# Recognition of UPF0235 protein ACP_2305 by a nanobody

The target is UPF0235 protein ACP_2305 from Acidobacterium capsulatum, and the sequence shown may represent one domain of it. The binding site consists mostly of β-strands, bordered by loops and a short stretch of helix. All structures and binding effects described here come from computation, and none has been observed experimentally.

Target sequence: MIPAGLVRETPTGAVLAVRVTPRASRSSFQGVLEKEGQTMLRVALHAPPIDGRANEELLDFLARQLDLPGSSLEIIRGLQSREKLVRMTGMSVKELESLLLPLLRRFLTAQA

Starting nanobody (VHH) sequence: QVQLQESGGGLVQPGGSLRLSCAASGRTLSDYAASWFRQAPGKEREFVAVATAGTGRAFYADSVQGRFTVSRDDAKNTVYLQMNSLKPEDTAVYYCAIHYRDAIEAEDFYWGQGTQVTVSS

Predicted structure:
Amino acid sequence: MIPAGLVRETPTGAVLAVRVTPRASRSSFQGVLEKEGQTMLRVALHAPPIDGRANEELLDFLARQLDLPGSSLEIIRGLQSREKLVRMTGMSVKELESLLLPLLRRFLTAQA
Amino acid sequence: QVQLQESGGGLVQPGGSLRLSCAASGRTLSDYAASWFRQAPGKEREFVAVATAGTGRAFYADSVQGRFTVSRDDAKNTVYLQMNSLKPEDTAVYYCAIHYRDAIEAEDFYWGQGTQVTVSS
């Protein structure tokens, strides 16, 4: 089960909250973070946190992991921040949660 | 007060084309993302397409990808939806909306009144 606040519904699609850790050796999921009542998916990226390269890497990584077209993902908030909101255009929250659960299960059971 | 008025709907045969228009007043469209939604009888309103502010980027629902094109003419304060290869499943009331990129709640969207599109033999 996906923690409350990690994903939420919007009219244009489900939105995923992400916290990026830059300059990692490879892109990977790093767990779930709670900060000030906000739940975020920790994602390590190889790219530096500056300009569009980290953003492109983030979207490419998420698209590959979720088996989605890259054209369906957009960073709607936090283009210049390590804390970002990524919309999966046209996707319901239930659909997004079902895709995320197998990818995140090991982190969620450790927190329960 | 924002006003959005859709037009261009109608009856068309399967495989046909229609172009919808959404004229905005009370707000300068260029500051907003503009989106199209549709609602078929008995179903929830669903996302169709969005054009970001300015030029260049559009995002589409899977069901319309490759058949529909959203565009904007900021000088005319108008958004368009070109619908090609129409199917009976596209039958719905089509709504336009404008919103900031980071709008999350439906109440942060400005909604139009809708235009009917019917795809039938």
């Amino acid at each position: 089960m996906i923690p409350a606040g990690l994903v939420r519904e919007t009219p244009t699609g489900a939105v995923l909250a992400v916290r990026v850790t830059p300059r990692a050796s490879r892109s990977s999921f790093q767990g779930v973070l709670e900060k000030e009542g906000q739940t975020m998916l920790r994602v390590a990226l190889h790219a530096p946190p500056i300009d569009g390269r980290a953003n492109e890497e983030l979207l490419d990584f998420l698209a590959r992991q979720l088996d989605l077209p890259g054209s369906s993902l957009e960073i709607i908030r936090g283009l210049q921040s390590r804390e970002k909101l990524v919309r999966m255009t046209g996707m319901s929250v239930k659909e997004l949660e079902s895709l995320l659960l197998p990818l995140l299960r090991r982190f969620l059971t450790a927190q329960a | 007060q924002v006003q959005l008025q859709e037009s261009g709907g109608g009856l068309v045969q399967p495989g046909g084309s229609l172009r919808l228009s959404c004229a905005a007043s009370g707000r300068t469209l260029s500051d907003y993302a503009a989106s199209w939604f549709r609602q078929a009888p008995g179903k929830e309103r669903e996302f169709v397409a969005v054009a970001t502010a300015g030029t260049g980027r559009a995002f589409y629902a899977d069901s319309v990808q490759g058949r529909f094109t959203v565009s904007r003419d900021d000088a005319k304060n108008t958004v368009y939806l070109q619908m090609n290869s129409l199917k009976p499943e596209d039958t719905a009331v089509y709504y336009c909306a404008i919103h900031y990129r980071d709008a999350i709640e439906a109440e942060d969207f400005y909604w139009g009144q809708g235009t009917q599109v019917t795809v039938s033999s």

Residues are numbered sequentially along each chain, without an antibody numbering scheme. On the target, the strands supply R8, T10, E74 to R77, R87 and T89, the helix supplies S71 and S72, and loops supply P11, T12 and G90.

In the starting model, the binder's framework residues F37 and F47 lie against these loops, while F59 in CDR2 covers target S71, S72, E74 and T89. CDR3 reaches the target through R101, I104 and F109. Each variant is made from the working design, the best one so far, and is compared with it.

## R101P

With R101P, the nanobody is predicted to bind more weakly. The CDR3 arginine forms a salt bridge with target E74 and rests against I76, whereas the proline variant has no reliable pose. Proline lacks both the charge and the reach of arginine, and it also constrains the backbone. Any of these differences could account for the loss.

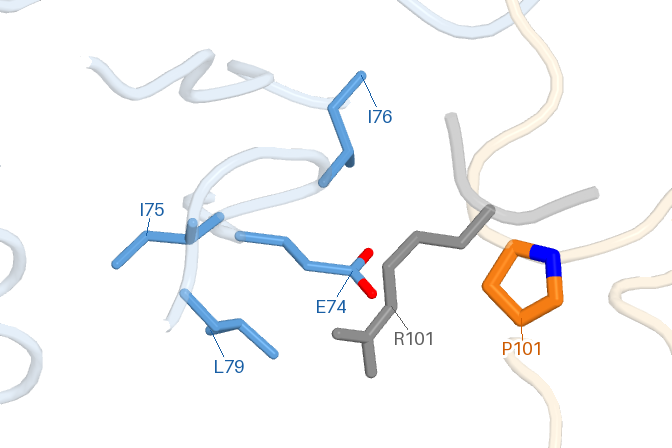
R101P near target E74, I75, I76 and L79, with the old side chain in gray, the new one in orange and target residues in blue. In every panel, a dashed line is a polar contact in that particular model; the discussion ignores those that don't recur across predictions.

## A103G

The A103G variant is expected to be a weaker binder. A103, in CDR3, has no lasting contact with the target, so the contacts do not explain why the variant cannot be placed with confidence. Glycine may loosen the loop, but that is conjecture. The starting sequence remains the working design.

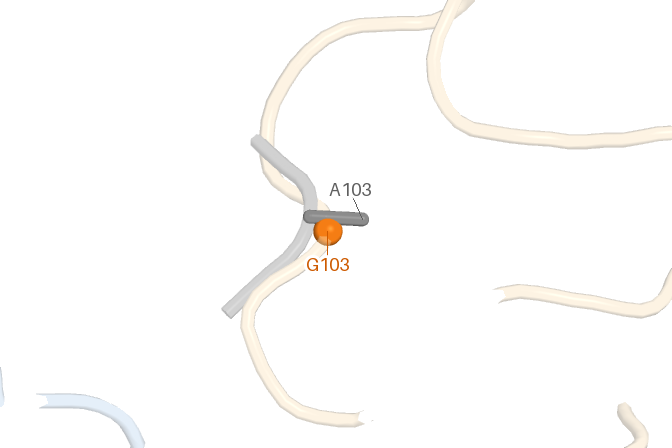
A103G, with no target residue close enough to be drawn.

## Y100P/F109I

Together, the CDR3 edits Y100P/F109I give a variant predicted to bind more weakly. Y100 makes no persistent target contact, while the F109 ring lies against target P11 and T12. The variant's binding geometry is uncertain. Isoleucine replaces a flat face with a branched one and proline restricts the loop, but this pair cannot separate the two effects.

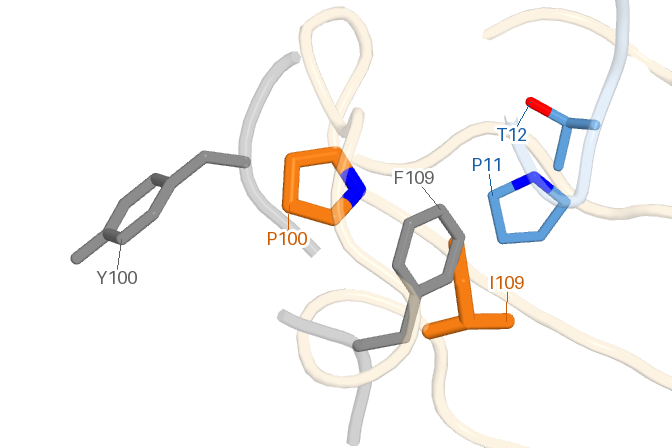
Y100P/F109I, shown with target P11 and T12.

## F109L

F109L alone is also expected to make a weaker binder, and it yields no dependable model of the complex. Leucine keeps the position hydrophobic but gives up the ring that meets target P11 and T12. Aromatic faces often stack well against proline, so the likely inference is that this contact needs the ring's shape.

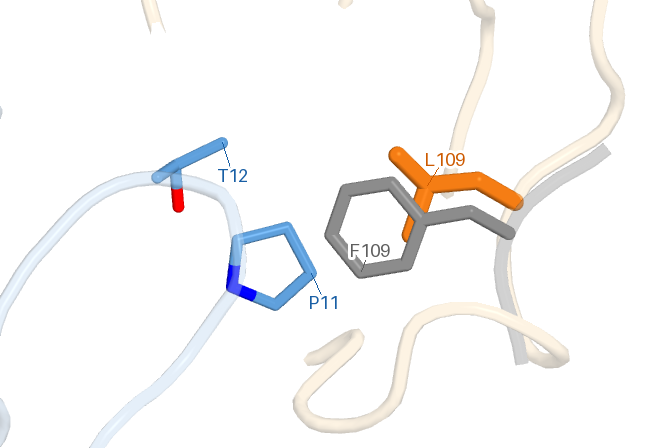
F109L beside target P11 and T12.

## T52R/A103G

The T52R/A103G variant is predicted to bind much more tightly. In CDR2, T52 only grazes target E74. The longer R52 forms a salt bridge with that glutamate and hydrogen bonds to T89 and the backbone of S71. In CDR3, where A103 had no stable contact, the G103 backbone hydrogen bonds to target R87.

Elsewhere, binder R101 gains a hydrogen bond to the backbone of target I75, and packing against target T12 passes from F47 to F37 and H99.

Since A103G alone is unfavorable, the arginine probably drives the gain: its guanidinium group suits a carboxylate surrounded by other hydrogen bond acceptors. T52R is not tested alone, however, so whether glycine helps in its presence remains open. Both edits enter the working design.

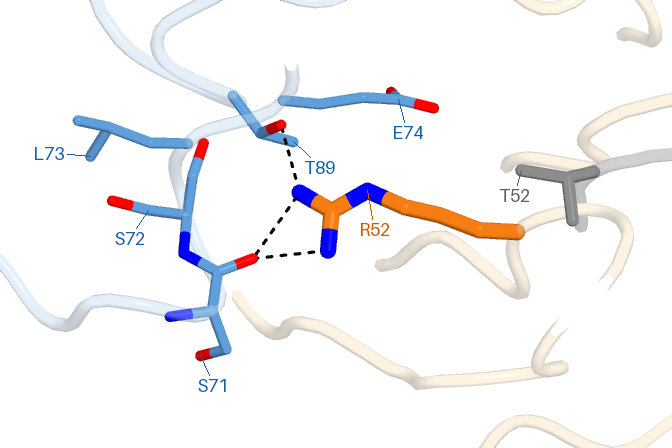
T52R among target S71, S72, L73, E74 and T89.

## F59Y/D102Y

A much weaker binder is expected from F59Y/D102Y. In the working design, F59 of CDR2 covers target P69, S71, S72 and T89, while D102 of CDR3 lies against target R77 and forms a backbone hydrogen bond with it. The variant has no well-defined pose. The added hydroxyl at 59 may be hard to accommodate, or a bulky neutral ring at 102 may suit R77 less than an acid does. Neither edit can be singled out.

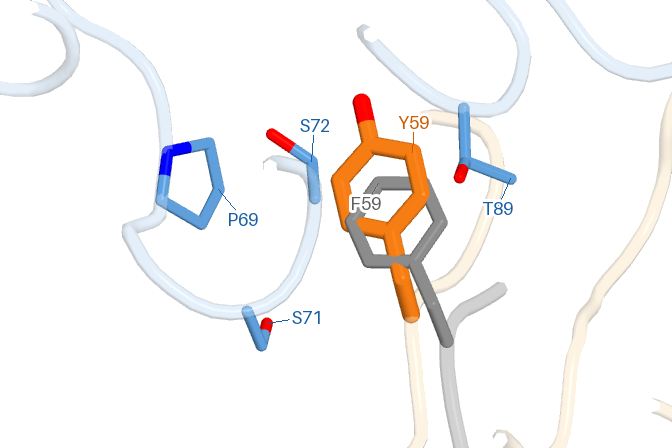
F59Y beside target P69, S71, S72 and T89.

## G103V/I104G

The paired edits G103V/I104G are predicted to make the nanobody bind far more weakly. Beforehand, the G103 backbone bonds to target R87, and I104 nestles among target R8, T10, I76 and R77. Afterward, the complex cannot be modelled reliably. Valine adds branching where the loop approaches the target closely, while glycine removes a nonpolar packing group. Either or both could be responsible.

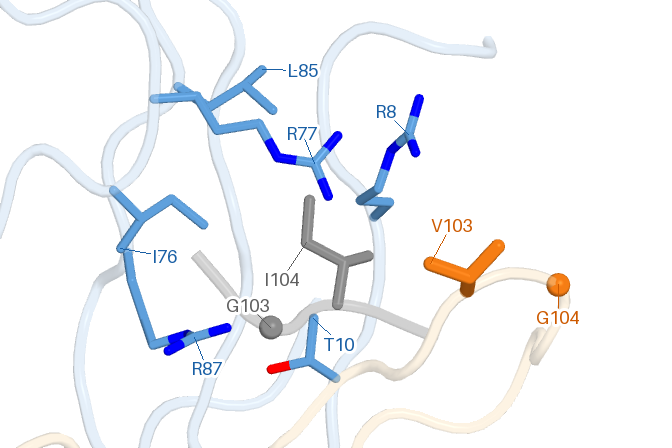
G103V/I104G laid onto the earlier design's pose, with target R8, T10, I76, R77, L85 and R87.

## F109L on the R52/G103 background

In this setting, F109L is expected to be a much weaker binder than the working design. The phenylalanine still sits against target P11 and T12, and leucine again leaves the pose unresolved. The contacts gained with T52R/A103G apparently cannot make up for the missing ring.

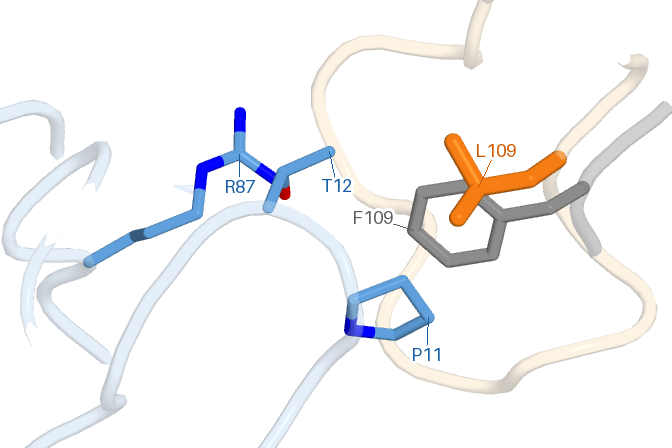
F109L with target P11, T12 and R87.

## G103W

With G103W, the nanobody is predicted to bind much more weakly. Glycine contacts target R87 through a backbone hydrogen bond, and no trustworthy placement emerges for the tryptophan variant. The large indole probably crowds the loop's approach to the target, a reading consistent with the valine-containing variant.

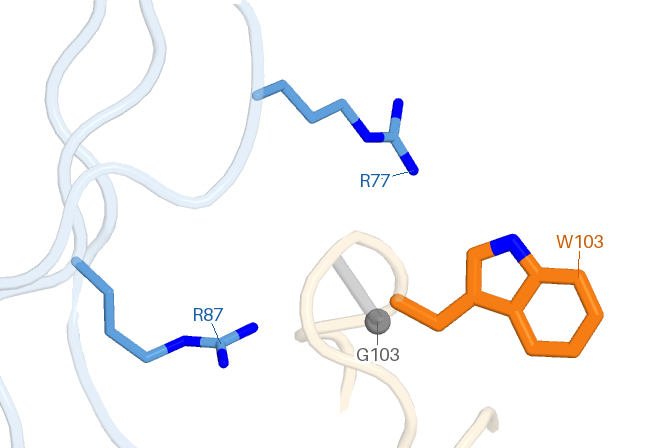
G103W laid onto the earlier design's pose, near target R77 and R87.

## D102E

D102E leaves predicted binding about the same. Aspartate packs against target R77 and hydrogen bonds to it through the backbone, whereas the longer glutamate only brushes I76 and R77. The neighboring binder residue R101 also loses its salt bridge to target E74. These losses cost little, which suggests that neither contact is indispensable here. The working design keeps D102.

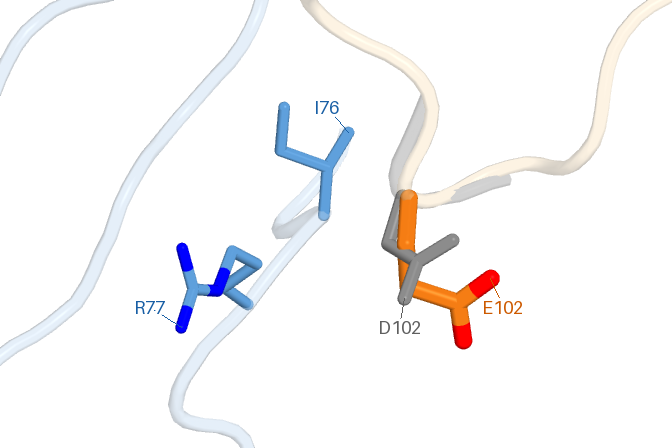
D102E next to target I76 and R77.

## F59S

The F59S variant is expected to be a far weaker binder. Phenylalanine spans target P69, S71, S72 and T89. Serine still touches T89 and adds a hydrogen bond to the S71 backbone, but it gives up the remaining packing. Contact with target T12 also shifts from binder H99 back to F47. A small polar contact seems to be a poor exchange for broad coverage by a ring.

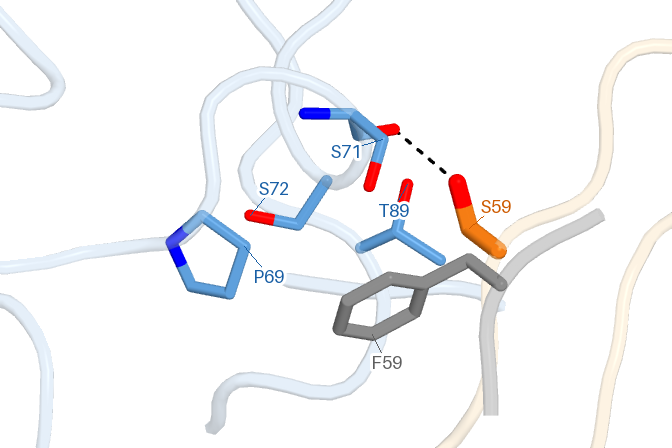
F59S with target P69, S71, S72 and T89.

## Y100P

Made on its own, Y100P gives a nanobody predicted to bind more tightly. Neither tyrosine nor proline holds a contact with the target, and adjacent R101 actually loses a backbone hydrogen bond to target R87, so the contacts do not explain the gain. Proline may help hold CDR3 in a suitable shape.

The result points to F109I as the likelier liability in the earlier pair, although the background has since changed. P100 joins the working design.

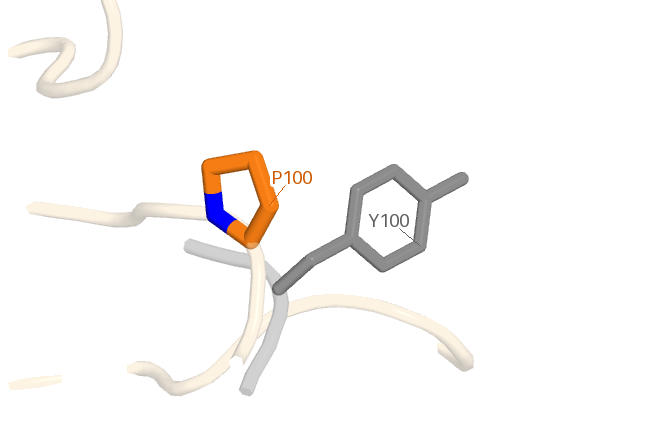
Y100P, with no target residue near enough to be drawn.

## I104R

I104R is expected to produce a much weaker binder. Isoleucine fits among target R8, T10, I76 and R77, but the arginine variant lacks a credible pose. The edit puts a long, positive side chain beside target arginines, so repulsion and poor fit are both plausible. A nonpolar group can instead lie along the aliphatic stems of those arginines without a charge penalty.

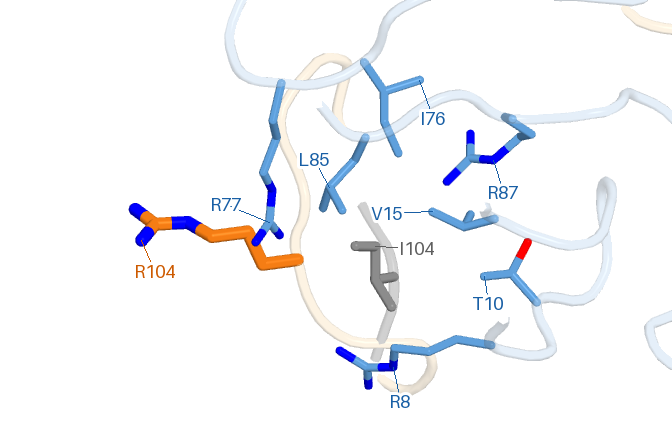
I104R laid onto the earlier design's pose, among target R8, T10, V15, I76, R77, L85 and R87.

## R101Y

The nanobody carrying R101Y is predicted to bind far more weakly. Arginine pairs with target E74 and hydrogen bonds to the backbone of I75, while the tyrosine variant cannot be positioned with any certainty. Like proline earlier, tyrosine replaces a flexible cation with a neutral ring, which appears ill suited to this spot beside a glutamate.

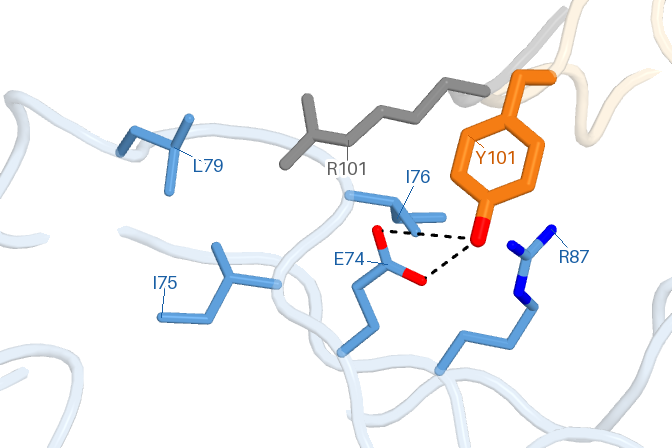
R101Y near target E74, I75, I76, L79 and R87.

## F109Y

F109Y is expected to make a stronger binder. At this stage, phenylalanine packs only against target P11. Tyrosine preserves that contact, extends the packing to T10 and hydrogen bonds to both T10 and T12. Nearby, contact with target I76 passes from binder I104 to R101.

The chemistry matches a proline flanked by threonines: the ring can meet the proline while the hydroxyl engages its polar neighbors. Leucine and isoleucine offer neither feature. Y109 is carried into the working design.

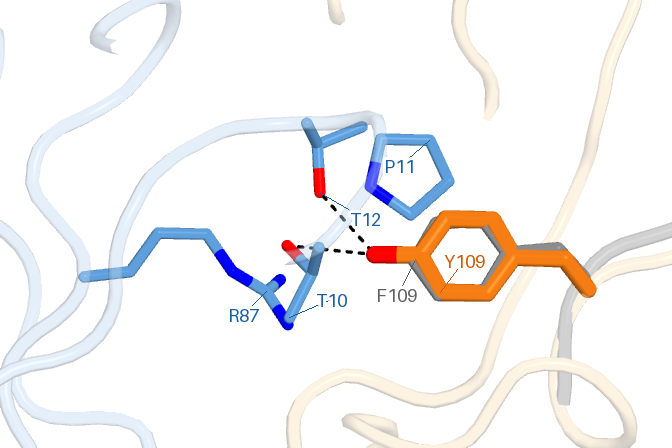
F109Y with target T10, P11, T12 and R87.

## R101K

With R101K, predicted binding is essentially unchanged. Arginine makes a salt bridge to target E74, bonds to the I75 backbone and packs against I76. Lysine only packs against E74 and I76. Set beside the proline and tyrosine results, this suggests that a long, flexible, positive side chain matters more than those particular bonds, perhaps because binder R52 also engages E74. R101 is retained.

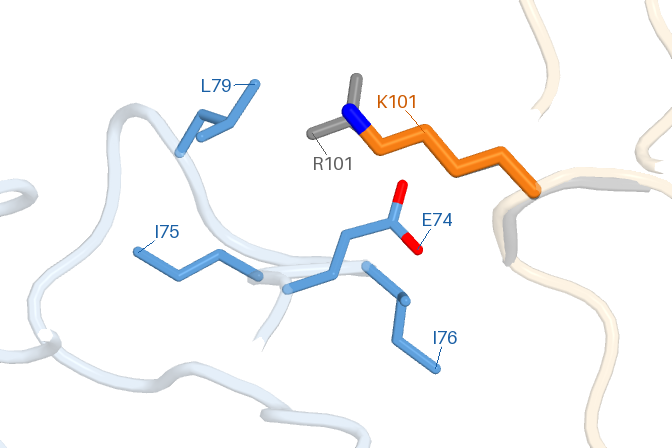
R101K beside target E74, I75, I76 and L79.

## E105G

The E105G variant is expected to bind about as well as the working design. The CDR3 glutamate forms a salt bridge with target R8, and glycine makes no lasting contact in its place. The ion pair appears to contribute little, as is common when water competes effectively for both charges. The working design keeps E105.

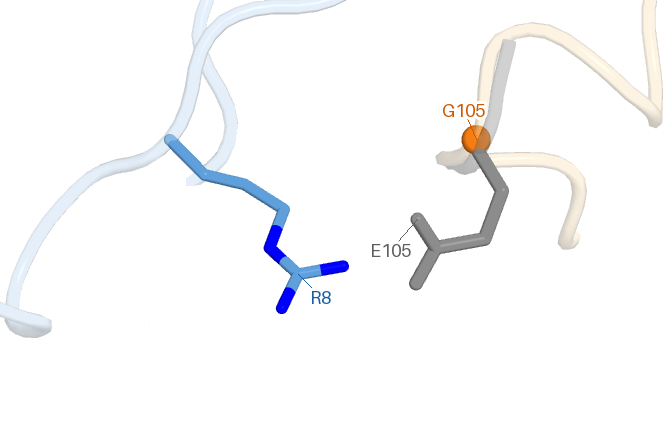
E105G near target R8.

## The resulting design

The best design carries T52R/Y100P/A103G/F109Y. It is predicted to bind much more tightly than the starting nanobody, and its interface is modelled with confidence.

Final sequence: QVQLQESGGGLVQPGGSLRLSCAASGRTLSDYAASWFRQAPGKEREFVAVARAGTGRAFYADSVQGRFTVSRDDAKNTVYLQMNSLKPEDTAVYYCAIHPRDGIEAEDYYWGQGTQVTVSS

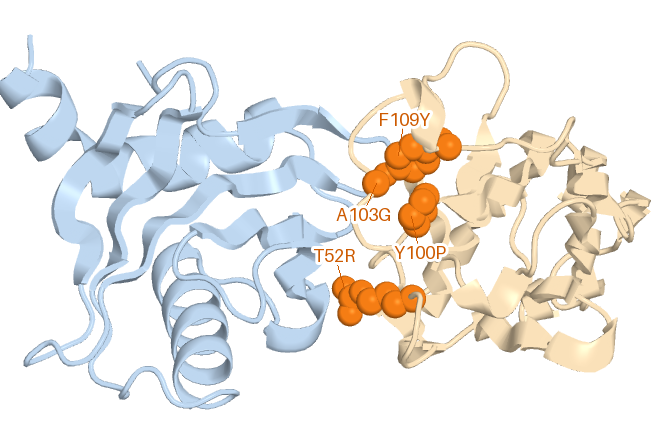
The whole final complex, with the target in pale blue, the binder in pale orange and the side chains that differ from the start as orange spheres.

## What the target wants from a binder

Around target E74, the predictions favor positive side chains with reach. Arginine at binder position 52 pairs with the glutamate and bonds to T89 and the backbone of S71 and S72. Position 101 accepts arginine or lysine, while proline and tyrosine are disfavored.

They also favor aromatic rings on two patches. Binder F59 covers target S71, S72 and T89, and serine is a poor substitute. At the target's T10–P11–T12 segment, tyrosine is preferred at binder position 109, followed by phenylalanine, and an aliphatic replacement is best avoided. Binder F37, H99 and W111 also contact this segment, and F47 meets target T89 and G90, though none of these binder positions is varied.

Within CDR3, the models favor proline at 100 and a small residue at 103, where glycine succeeds only in the company of R52. Position 104 is best left as nonpolar isoleucine among the target's arginines. Bulk at 103 and positive charge at 104 carry large predicted penalties. There is more latitude at 102, which accepts either acidic residue, and at 105, whose salt bridge appears dispensable.